# Nanobody edits at the surface of V-type ATP synthase subunit F

The target is V-type ATP synthase subunit F from the Parcubacteria group.

Target sequence: MKAAIIGEKNMVLAFNDLGMDVFAVDNYDDFEKAKQKISKDFAVVFITETIANKYNLDDLYDKALPAVLIIPGVKSELAEGSASLKKIIERALGSELNI

Starting nanobody: QVQLVESGGGLVQAGDSLRLSCAASGRTLNIFATAWFRQAPGKEREFVAAINAFDDSTYYADSVRGRFTISKDNAKNTVNLRMNSLKSEDTAIYYCAAMIVIYESGYGELERYHYWGQGTQVTVSS

The two are predicted to dock like this:
């Protein structure tokens, strides 16, 4: 099964090396297109806090899969550093994918 | 949307114990951490304790360490705060809060909690 990340461009580019499908979102159309590509093949989707605060996530929450996990965005005042965030994502991937 | 409801508050004497419970309900969002904060009259809301949902790690404010214990009851879907050796300084409204964003640290930072209960009063008389 696969994992995806949905977020602002500068955030999601930092995670290209984790083997996830990456969906950069700049506007509502980008977000809707990303949602349409999320299928039963995905075990987990990470959504940045920035995107989760901007857009309605109900369609994603209403499904048993994928699991929806919210991570800090790059420009949040409380954001983690990029290396720390990769570690958080790797631990969550291990938990959700049983790696 | 997560709903949090606190219970277990009351009036007790110094040296007594109380147990607070926080019940979470609503959507099936993963809660990454649950915390207790408290607010005494005329003071800012301050961190008390937190528990991480992934590995059950616990965190305590220095003022309560060794006296308070935070724990989860997965069967009841509650987070509990056992408060022993209560002091008059522990008098406050106690709030349950939920962190749904996966942060590696900062469990005492109010801004990291998106969902809050309405609070339960704990009053410790001397």
């Amino acid at each position: 099964m696969k994992a995806a990340i949905i977020g602002e461009k500068n955030m999601v580019l930092a995670f290209n090396d984790l083997g996830m499908d990456v969906f950069a979102v700049d506007n509502y159309d980008d977000f809707e297109k990303a949602k349409q590509k999320i299928s039963k093949d995905f075990a987990v989707v990470f959504i940045t806090e920035t995107i989760a605060n901007k857009y309605n996530l109900d369609d994603l929450y209403d499904k048993a899969l994928p699991a929806v996990l919210i991570i800090p965005g790059v420009k949040s005042e409380l954001a983690e550093g990029s290396a720390s965030l990769k570690k958080i994502i790797e631990r969550a991937l291990g938990s959700e994918l049983n790696i | 949307q997560v709903q949090l409801v606190e219970s277990g508050g009351g009036l007790v004497q110094a040296g007594d114990s109380l147990r607070l419970s926080c019940a979470a309900s609503g959507r099936t969002l993963n809660i990454f951490a649950t915390a207790w904060f408290r607010q005494a009259p005329g003071k800012e809301r301050e961190f008390v304790a937190a528990i991480n949902a992934f590995d059950d790690s616990t965190y305590y404010a220095d003022s309560v360490r060794g006296r308070f214990t935070i724990s989860k009851d997965n069967a009841k879907n509650t987070v509990n705060l056992r408060m022993n050796s209560l002091k008059s300084e522990d008098t406050a409204i106690y709030y349950c809060a939920a962190m749904i964003v996966i942060y590696e640290s900062g469990y005492g930072e109010l801004e990291r909690y998106h969902y809050w209960g309405q609070g339960t009063q704990v009053t410790v008389s001397s």

All structures and binding outcomes below are computational predictions, and none has been measured.

## CDR1 and CDR2 against the target's strand and helices

Round 1 applies L29S+N30D+F54M to the starting nanobody. In CDR1, L29 rests against target Y61 in a helix and N30 against target L69 in a strand. In CDR2, F54 meets the helical target residue A92. The variant is predicted to bind much better and becomes the working design.

S29 only grazes target A67 and E96, while D30 lies against target V68 and hydrogen-bonds to its backbone. M54 reaches across target L69, A92, S95 and E96, perhaps because a flexible chain fits between strand and helix better than a rigid ring. Elsewhere, binder Q1 gains contact with target Y61, R27 bonds to the backbone of target L60, and I100 forms a backbone-to-backbone hydrogen bond with target I70. Binder V101 loses target E49 and I71, and Y103 loses its hydrogen bond to target E49. The added backbone bonding plausibly outweighs these losses, although no single edit can be credited.

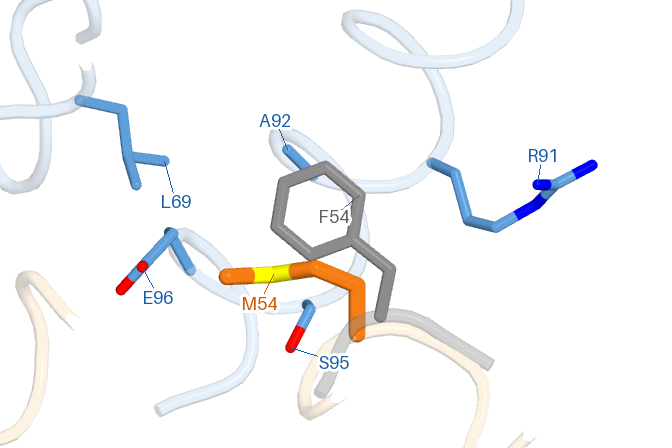
F54M among target L69, A92, S95 and E96, with the old binder laid onto the new pose, the old side chain gray, the new one orange and target residues blue. The close-ups each come from a single predicted structure, whose polar contacts are dashed; the text goes by what most predictions agree on, which may be fewer bonds.

Round 2 tests D30G+F32L+D55E. Binder D30 bonds to the backbone of target V68, F32 leans on target I88, and D55 forms a salt bridge with target R91. The edits are expected to reduce affinity sharply and are dropped. No reliable bound arrangement emerges, so new contacts cannot be assigned. Glycine removes the side chain beside target V68 and may loosen CDR1, while glutamate keeps the charge at position 55 but changes its reach.

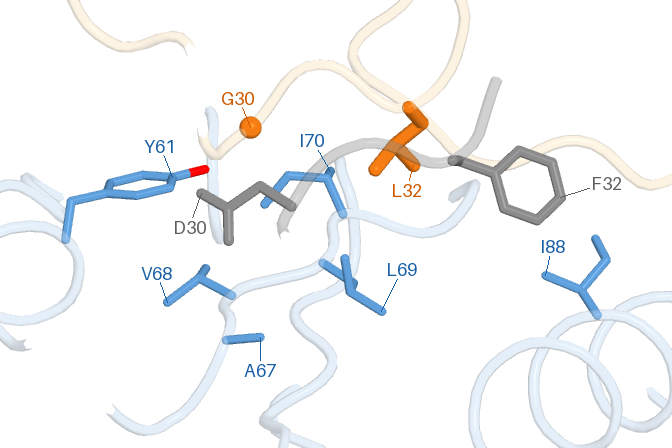
D30G+F32L near target V68, L69 and I88.

Round 3 introduces R27M+M54L+V101S. R27 in CDR1 hydrogen-bonds to the backbone of target L60, K63 and P66 and lies against target Y61. M54 spans the target's strand and helix, and V101 in CDR3 contacts target I70 and P72. This combination is predicted to be strongly deleterious and is not kept. The complex cannot be modelled with confidence. One likely cost is that methionine cannot donate hydrogen bonds to backbone carbonyls as arginine does; serine also offers less nonpolar surface than valine.

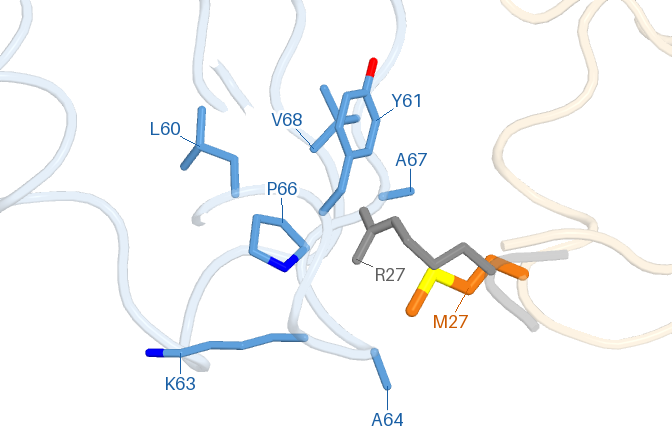
R27M beside target L60, Y61, K63 and P66.

Round 4 makes D30S+M54F+L110A. Binder D30 holds target V68, M54 covers target L69, A92, S95 and E96, and L110 in CDR3 has no persistent target contact. The variant is predicted to bind far worse, leaving the working design unchanged. Its placement is uncertain. Serine may be too short to reproduce the aspartate's bond, and phenylalanine may give up methionine's broad coverage.

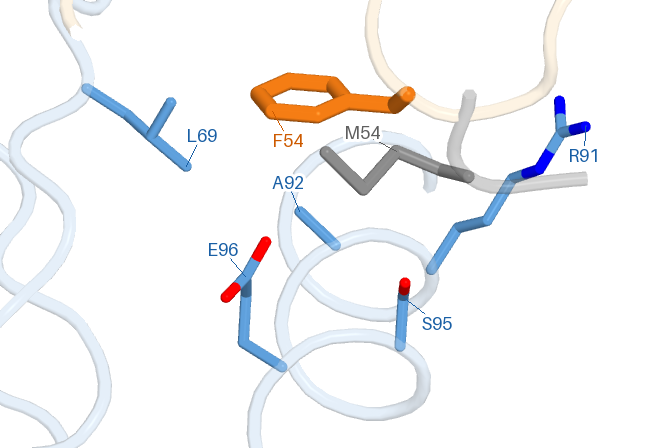
M54F with target L69, A92, S95 and E96.

## CDR3 and its neighboring loops at the hydrophobic patch

Round 5 combines D30S+M54F+Y103R+E104D. Besides the same contacts of binder D30 and M54, it involves Y103, which rests on target P72, and E104, which hydrogen-bonds to target S84 and touches target I88. A large loss of affinity is predicted, and the edits are discarded. There is again no dependable model of the complex. The shared D30S+M54F pair could account for both this result and the previous one, so little can be concluded about the CDR3 edits.

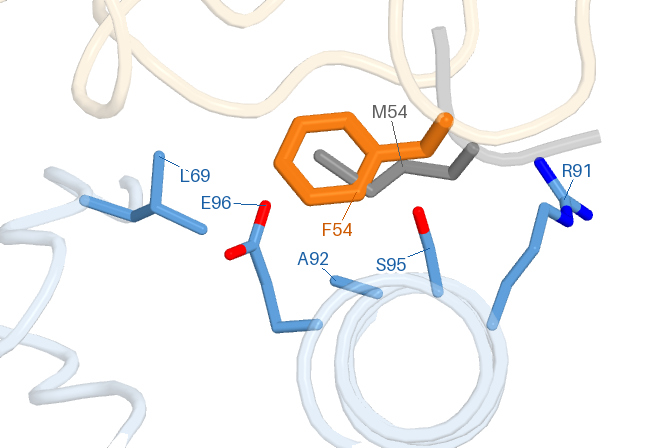
M54F beside target L69, R91, A92 and E96.

Round 6 examines R27L+I100F+I102F. Binder R27 bonds to the target backbone at L60, K63 and P66, while I100 and I102 pair their backbones with target I70. The I102 side chain sits in a hydrophobic patch formed by target F46, L69, I71, L85, I88 and I89. The set is predicted to be highly deleterious and is rejected. With no trustworthy structure, the cause is an inference: leucine forfeits arginine's hydrogen bonds, and the aromatic rings may crowd CDR3 away from the target strand.

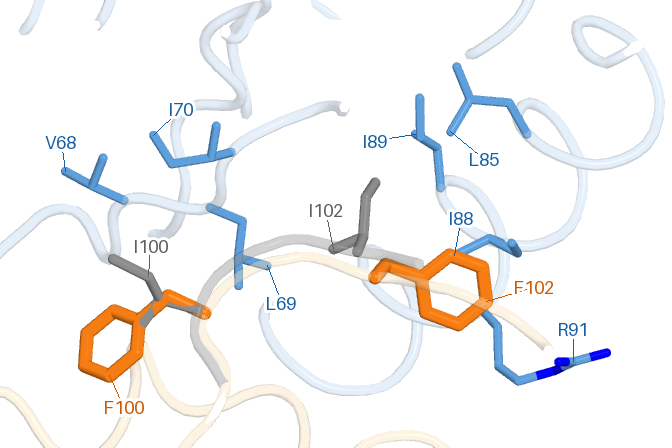
I100F+I102F near target L69, I70, L85 and I88, with the variant laid onto the earlier design's pose.

Round 7 applies R27N+I100S+V101L+I102T. Binder R27 grips the target backbone around K63, and I100, V101 and I102 run along target I70, with I102 reaching into the hydrophobic patch. The variant is predicted to bind much worse and is set aside. Its contacts are unresolved. Asparagine probably lacks arginine's reach, and threonine, although branched like isoleucine, would bring a hydroxyl into nonpolar surroundings.

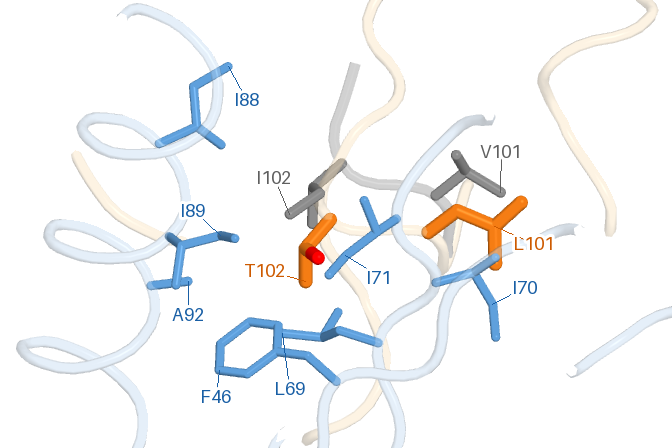
V101L+I102T among target F46, L69, I70 and I88, with the variant overlaid on the earlier pose.

Round 8 tests R27T+D30E+F32Y+Y103D. Binder R27 and D30 both bond to the target backbone, F32 contacts target I88, and Y103 contacts target P72. These edits are expected to reduce affinity greatly, and none is carried forward. The prediction settles on no clear binding mode. Hydrogen bonds depend closely on distance, so shortening residue 27 while lengthening residue 30 could disrupt the hold of CDR1.

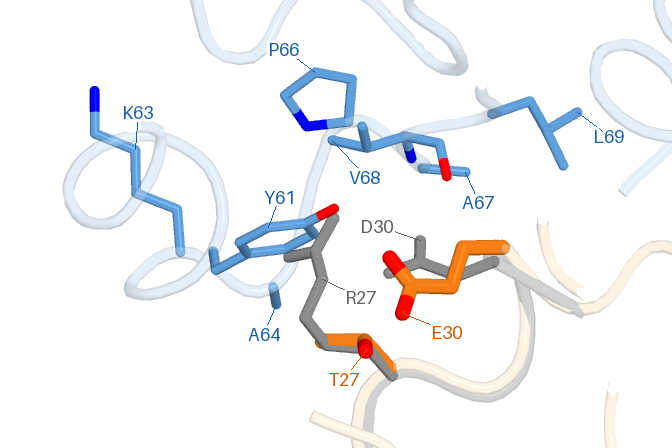
R27T+D30E near target Y61, K63, P66 and V68, with the variant overlaid on the earlier pose.

Round 9 introduces R27I+A53F+M54Y+I102F. Binder R27 lies over target Y61 and bonds to the nearby backbone, A53 brushes target S95, M54 covers the area around target A92, and I102 occupies the hydrophobic patch. Predicted binding is far worse, so the working design stands. No credible complex results. The added rings may be too bulky for the target's helical face, and isoleucine cannot replace arginine's polar contacts.

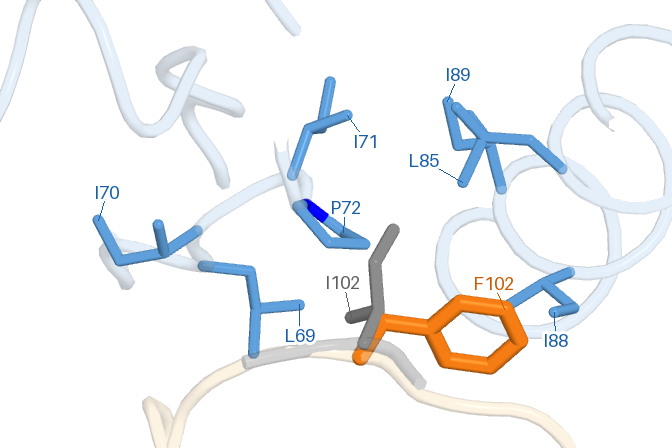
I102F among target L69, I71, L85, I88 and I89, with the variant superposed on the earlier pose.

## The strand edge and the helical face

Round 10 makes D30G+F32I+I100L. Binder D30 and I100 hydrogen-bond to the target strand at V68 and I70, respectively, and F32 touches target I88. The combination is predicted to be strongly deleterious and is not adopted.

The nanobody shifts, leaving only faint contacts from G30 to target Y61 and V68, from I32 to target L69, and from L100 to target I70. Binder R27 gains a salt bridge with target D58 but loses its bonds to target L60 and K63. Binder Q1 leaves target Y61, while V101 regains target E49 and I71. The new contacts apparently cannot compensate for the lost hydrogen bonds to the target backbone.

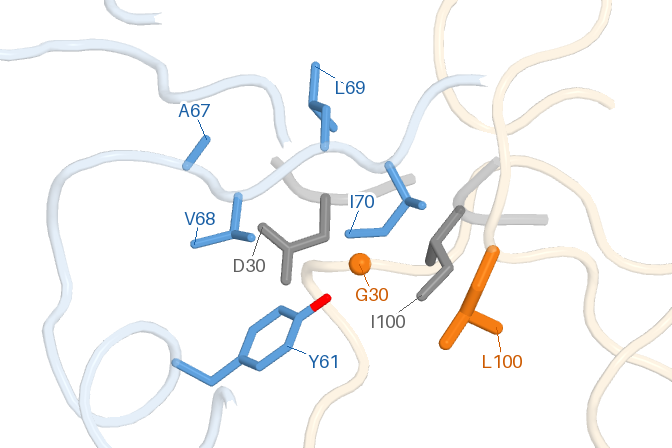
D30G+I100L alongside target Y61, V68, L69 and I70.

Round 11 applies I100V+Y103S+R112K+H114N, all in CDR3. I100 pairs with the backbone of target I70, Y103 rests on target P72, and neither R112 nor H114 has a lasting target contact. The variant is predicted to bind better and becomes the working design.

V100 preserves the backbone bond, consistent with the preference of beta-branched residues such as valine and isoleucine for strand conformations. S103 lightly touches target I88, K112 and N114 still lack stable contacts, and binder I102 loses target I71 and L85. The contacts do not explain the gain, which cannot be assigned to any one edit.

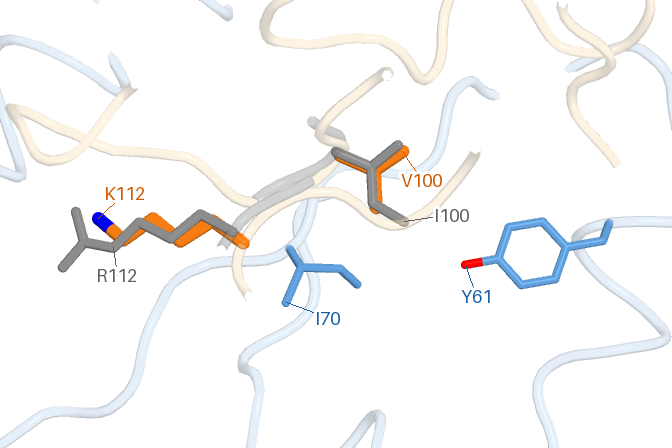
I100V+R112K, shown with target Y61 and I70.

Round 12 tests R27K+V100D+E104H+S105I. Binder R27 and V100 bond to the target backbone, and S105 has no consistent partner. E104 touches target I88 and sits near the like charge of target E77. The edits are expected to reduce affinity markedly and are dropped. The bound geometry is uncertain. Any relief of charge repulsion may be outweighed by aspartate's poor fit to strands and by lysine's inability to reproduce arginine's spread of hydrogen bonds.

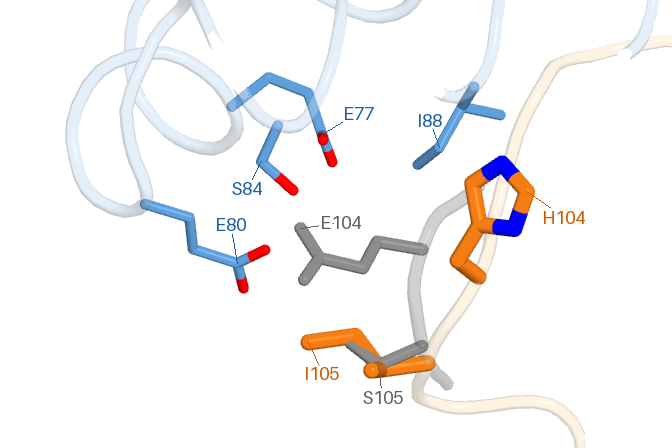
E104H+S105I near target E77, E80, S84 and I88, with the variant overlaid on the earlier pose.

Round 13 examines S29L+M54F+E104D. Binder S29 skims target A67 and E96, M54 bridges target L69 and the helix around A92, and E104 contacts target I88 near E77. The variant is predicted to bind much worse and is discarded. It cannot be placed reliably. The edits at positions 29 and 54 restore starting residues and may undo the fit gained in round 1, although the shorter acid at 104 could also contribute.

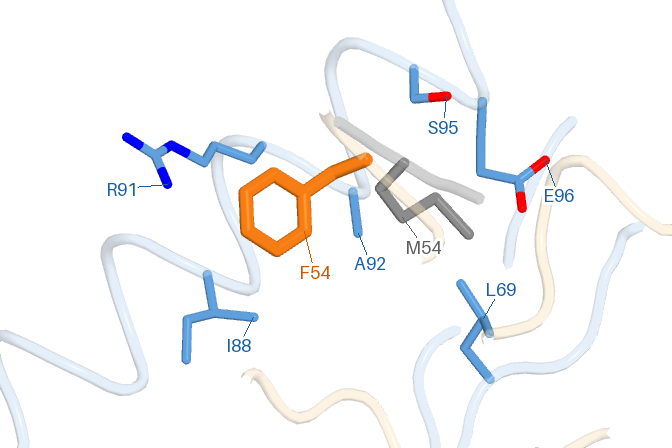
M54F near target L69, I88, A92 and E96, with the variant superposed on the earlier pose.

Round 14 introduces F32L+A53I+S103R. Binder F32 leans on target I88, while A53 and S103 make only glancing contact with target S95 and I88, respectively. The set is predicted to be highly deleterious, and the working design is retained. No firm contacts can be read from the model. Leucine may cover the helix less well than the ring, or the larger residues at 53 and 103 may lack room.

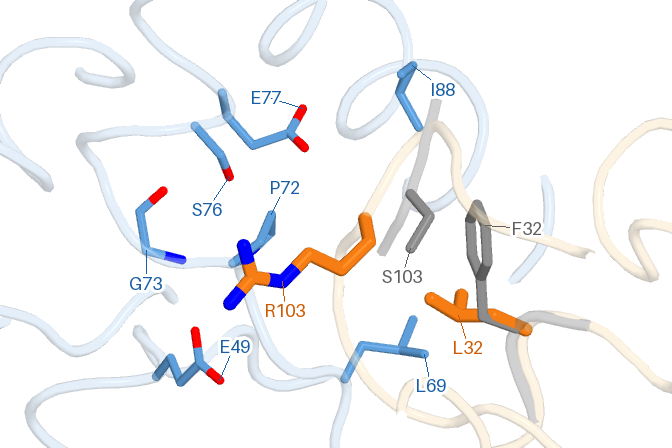
F32L+S103R with target L69, P72, E77 and I88, with the variant overlaid on the earlier pose.

Round 15 makes R27L+I31V+D55E+I102V. Binder R27 bonds to the target backbone, I31 grazes target L69, D55 pairs with target R91, and I102 contacts target F46, L69, I88 and I89. A steep fall in affinity is expected, so the edits are not kept. The complex is poorly defined. Loss of arginine's hydrogen bonds is a plausible cause, and valine may also underfill the hydrophobic patch.

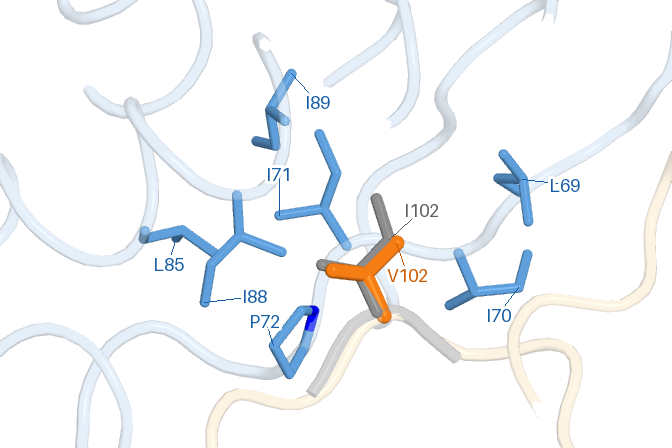
I102V among target L69, I70, I88 and I89, with the variant superposed on the earlier pose.

Round 16 applies S29L+D30S+M54F+V100I. Binder S29 lightly touches target A67 and E96, D30 bonds to target V68, M54 spans target L69 and the adjacent helix, and V100 pairs with target I70. The variant is predicted to bind far worse and is rejected. It yields no convincing bound structure. Isoleucine at 100 supports the backbone bond in round 1, so the changes at 29, 30 and 54 are the likelier cause.

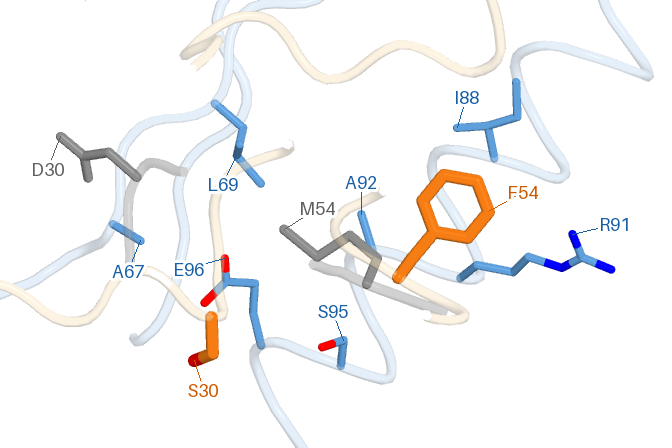
D30S+M54F near target A67, L69, A92 and E96, with the variant overlaid on the earlier pose.

## The whole interface

The best design is the working design from round 11, which carries L29S+N30D+F54M+I100V+Y103S+R112K+H114N. It is predicted to bind much better than the starting nanobody, and its interface is modelled with confidence.

Final nanobody: QVQLVESGGGLVQAGDSLRLSCAASGRTSDIFATAWFRQAPGKEREFVAAINAMDDSTYYADSVRGRFTISKDNAKNTVNLRMNSLKSEDTAIYYCAAMVVISESGYGELEKYNYWGQGTQVTVSS

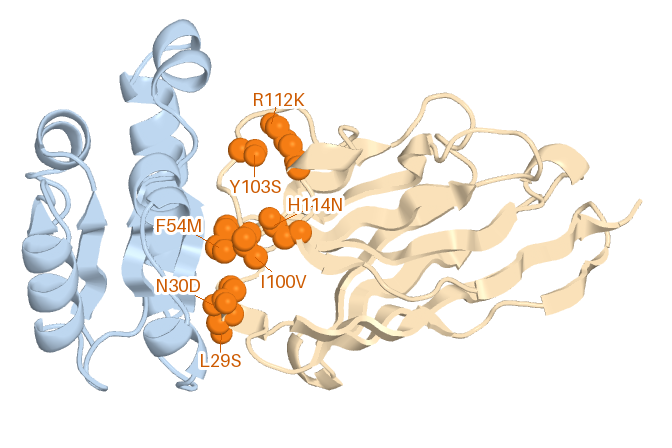
The whole final complex, with the target pale blue, the binder pale orange and side chains that differ from the start as orange spheres.

The predictions favor a binder that hydrogen-bonds to this target's exposed backbone. Arginine at binder position 27 reaches target L60, K63 and P66, and aspartate at 30 holds target V68. Beta-branched nonpolar residues at 100 to 102 run along target I70, with 100 and 102 supplying backbone bonds.

Around these bonds, the models favor closely fitted nonpolar side chains: isoleucine at 102 against target F46, L69, I88 and I89, phenylalanine at 32 against target I88, and flexible methionine at 54 between strand and helix. Aspartate at 55 adds a salt bridge with target R91, and positions 29, 53 and 103 are small in the best design.

The predictions disfavor combinations that replace binder R27, D30, F32 or M54, or that put aromatic or polar side chains at 100 to 102. Because every round changes several residues together, these preferences are inferred from combinations, and the weight of each position remains uncertain.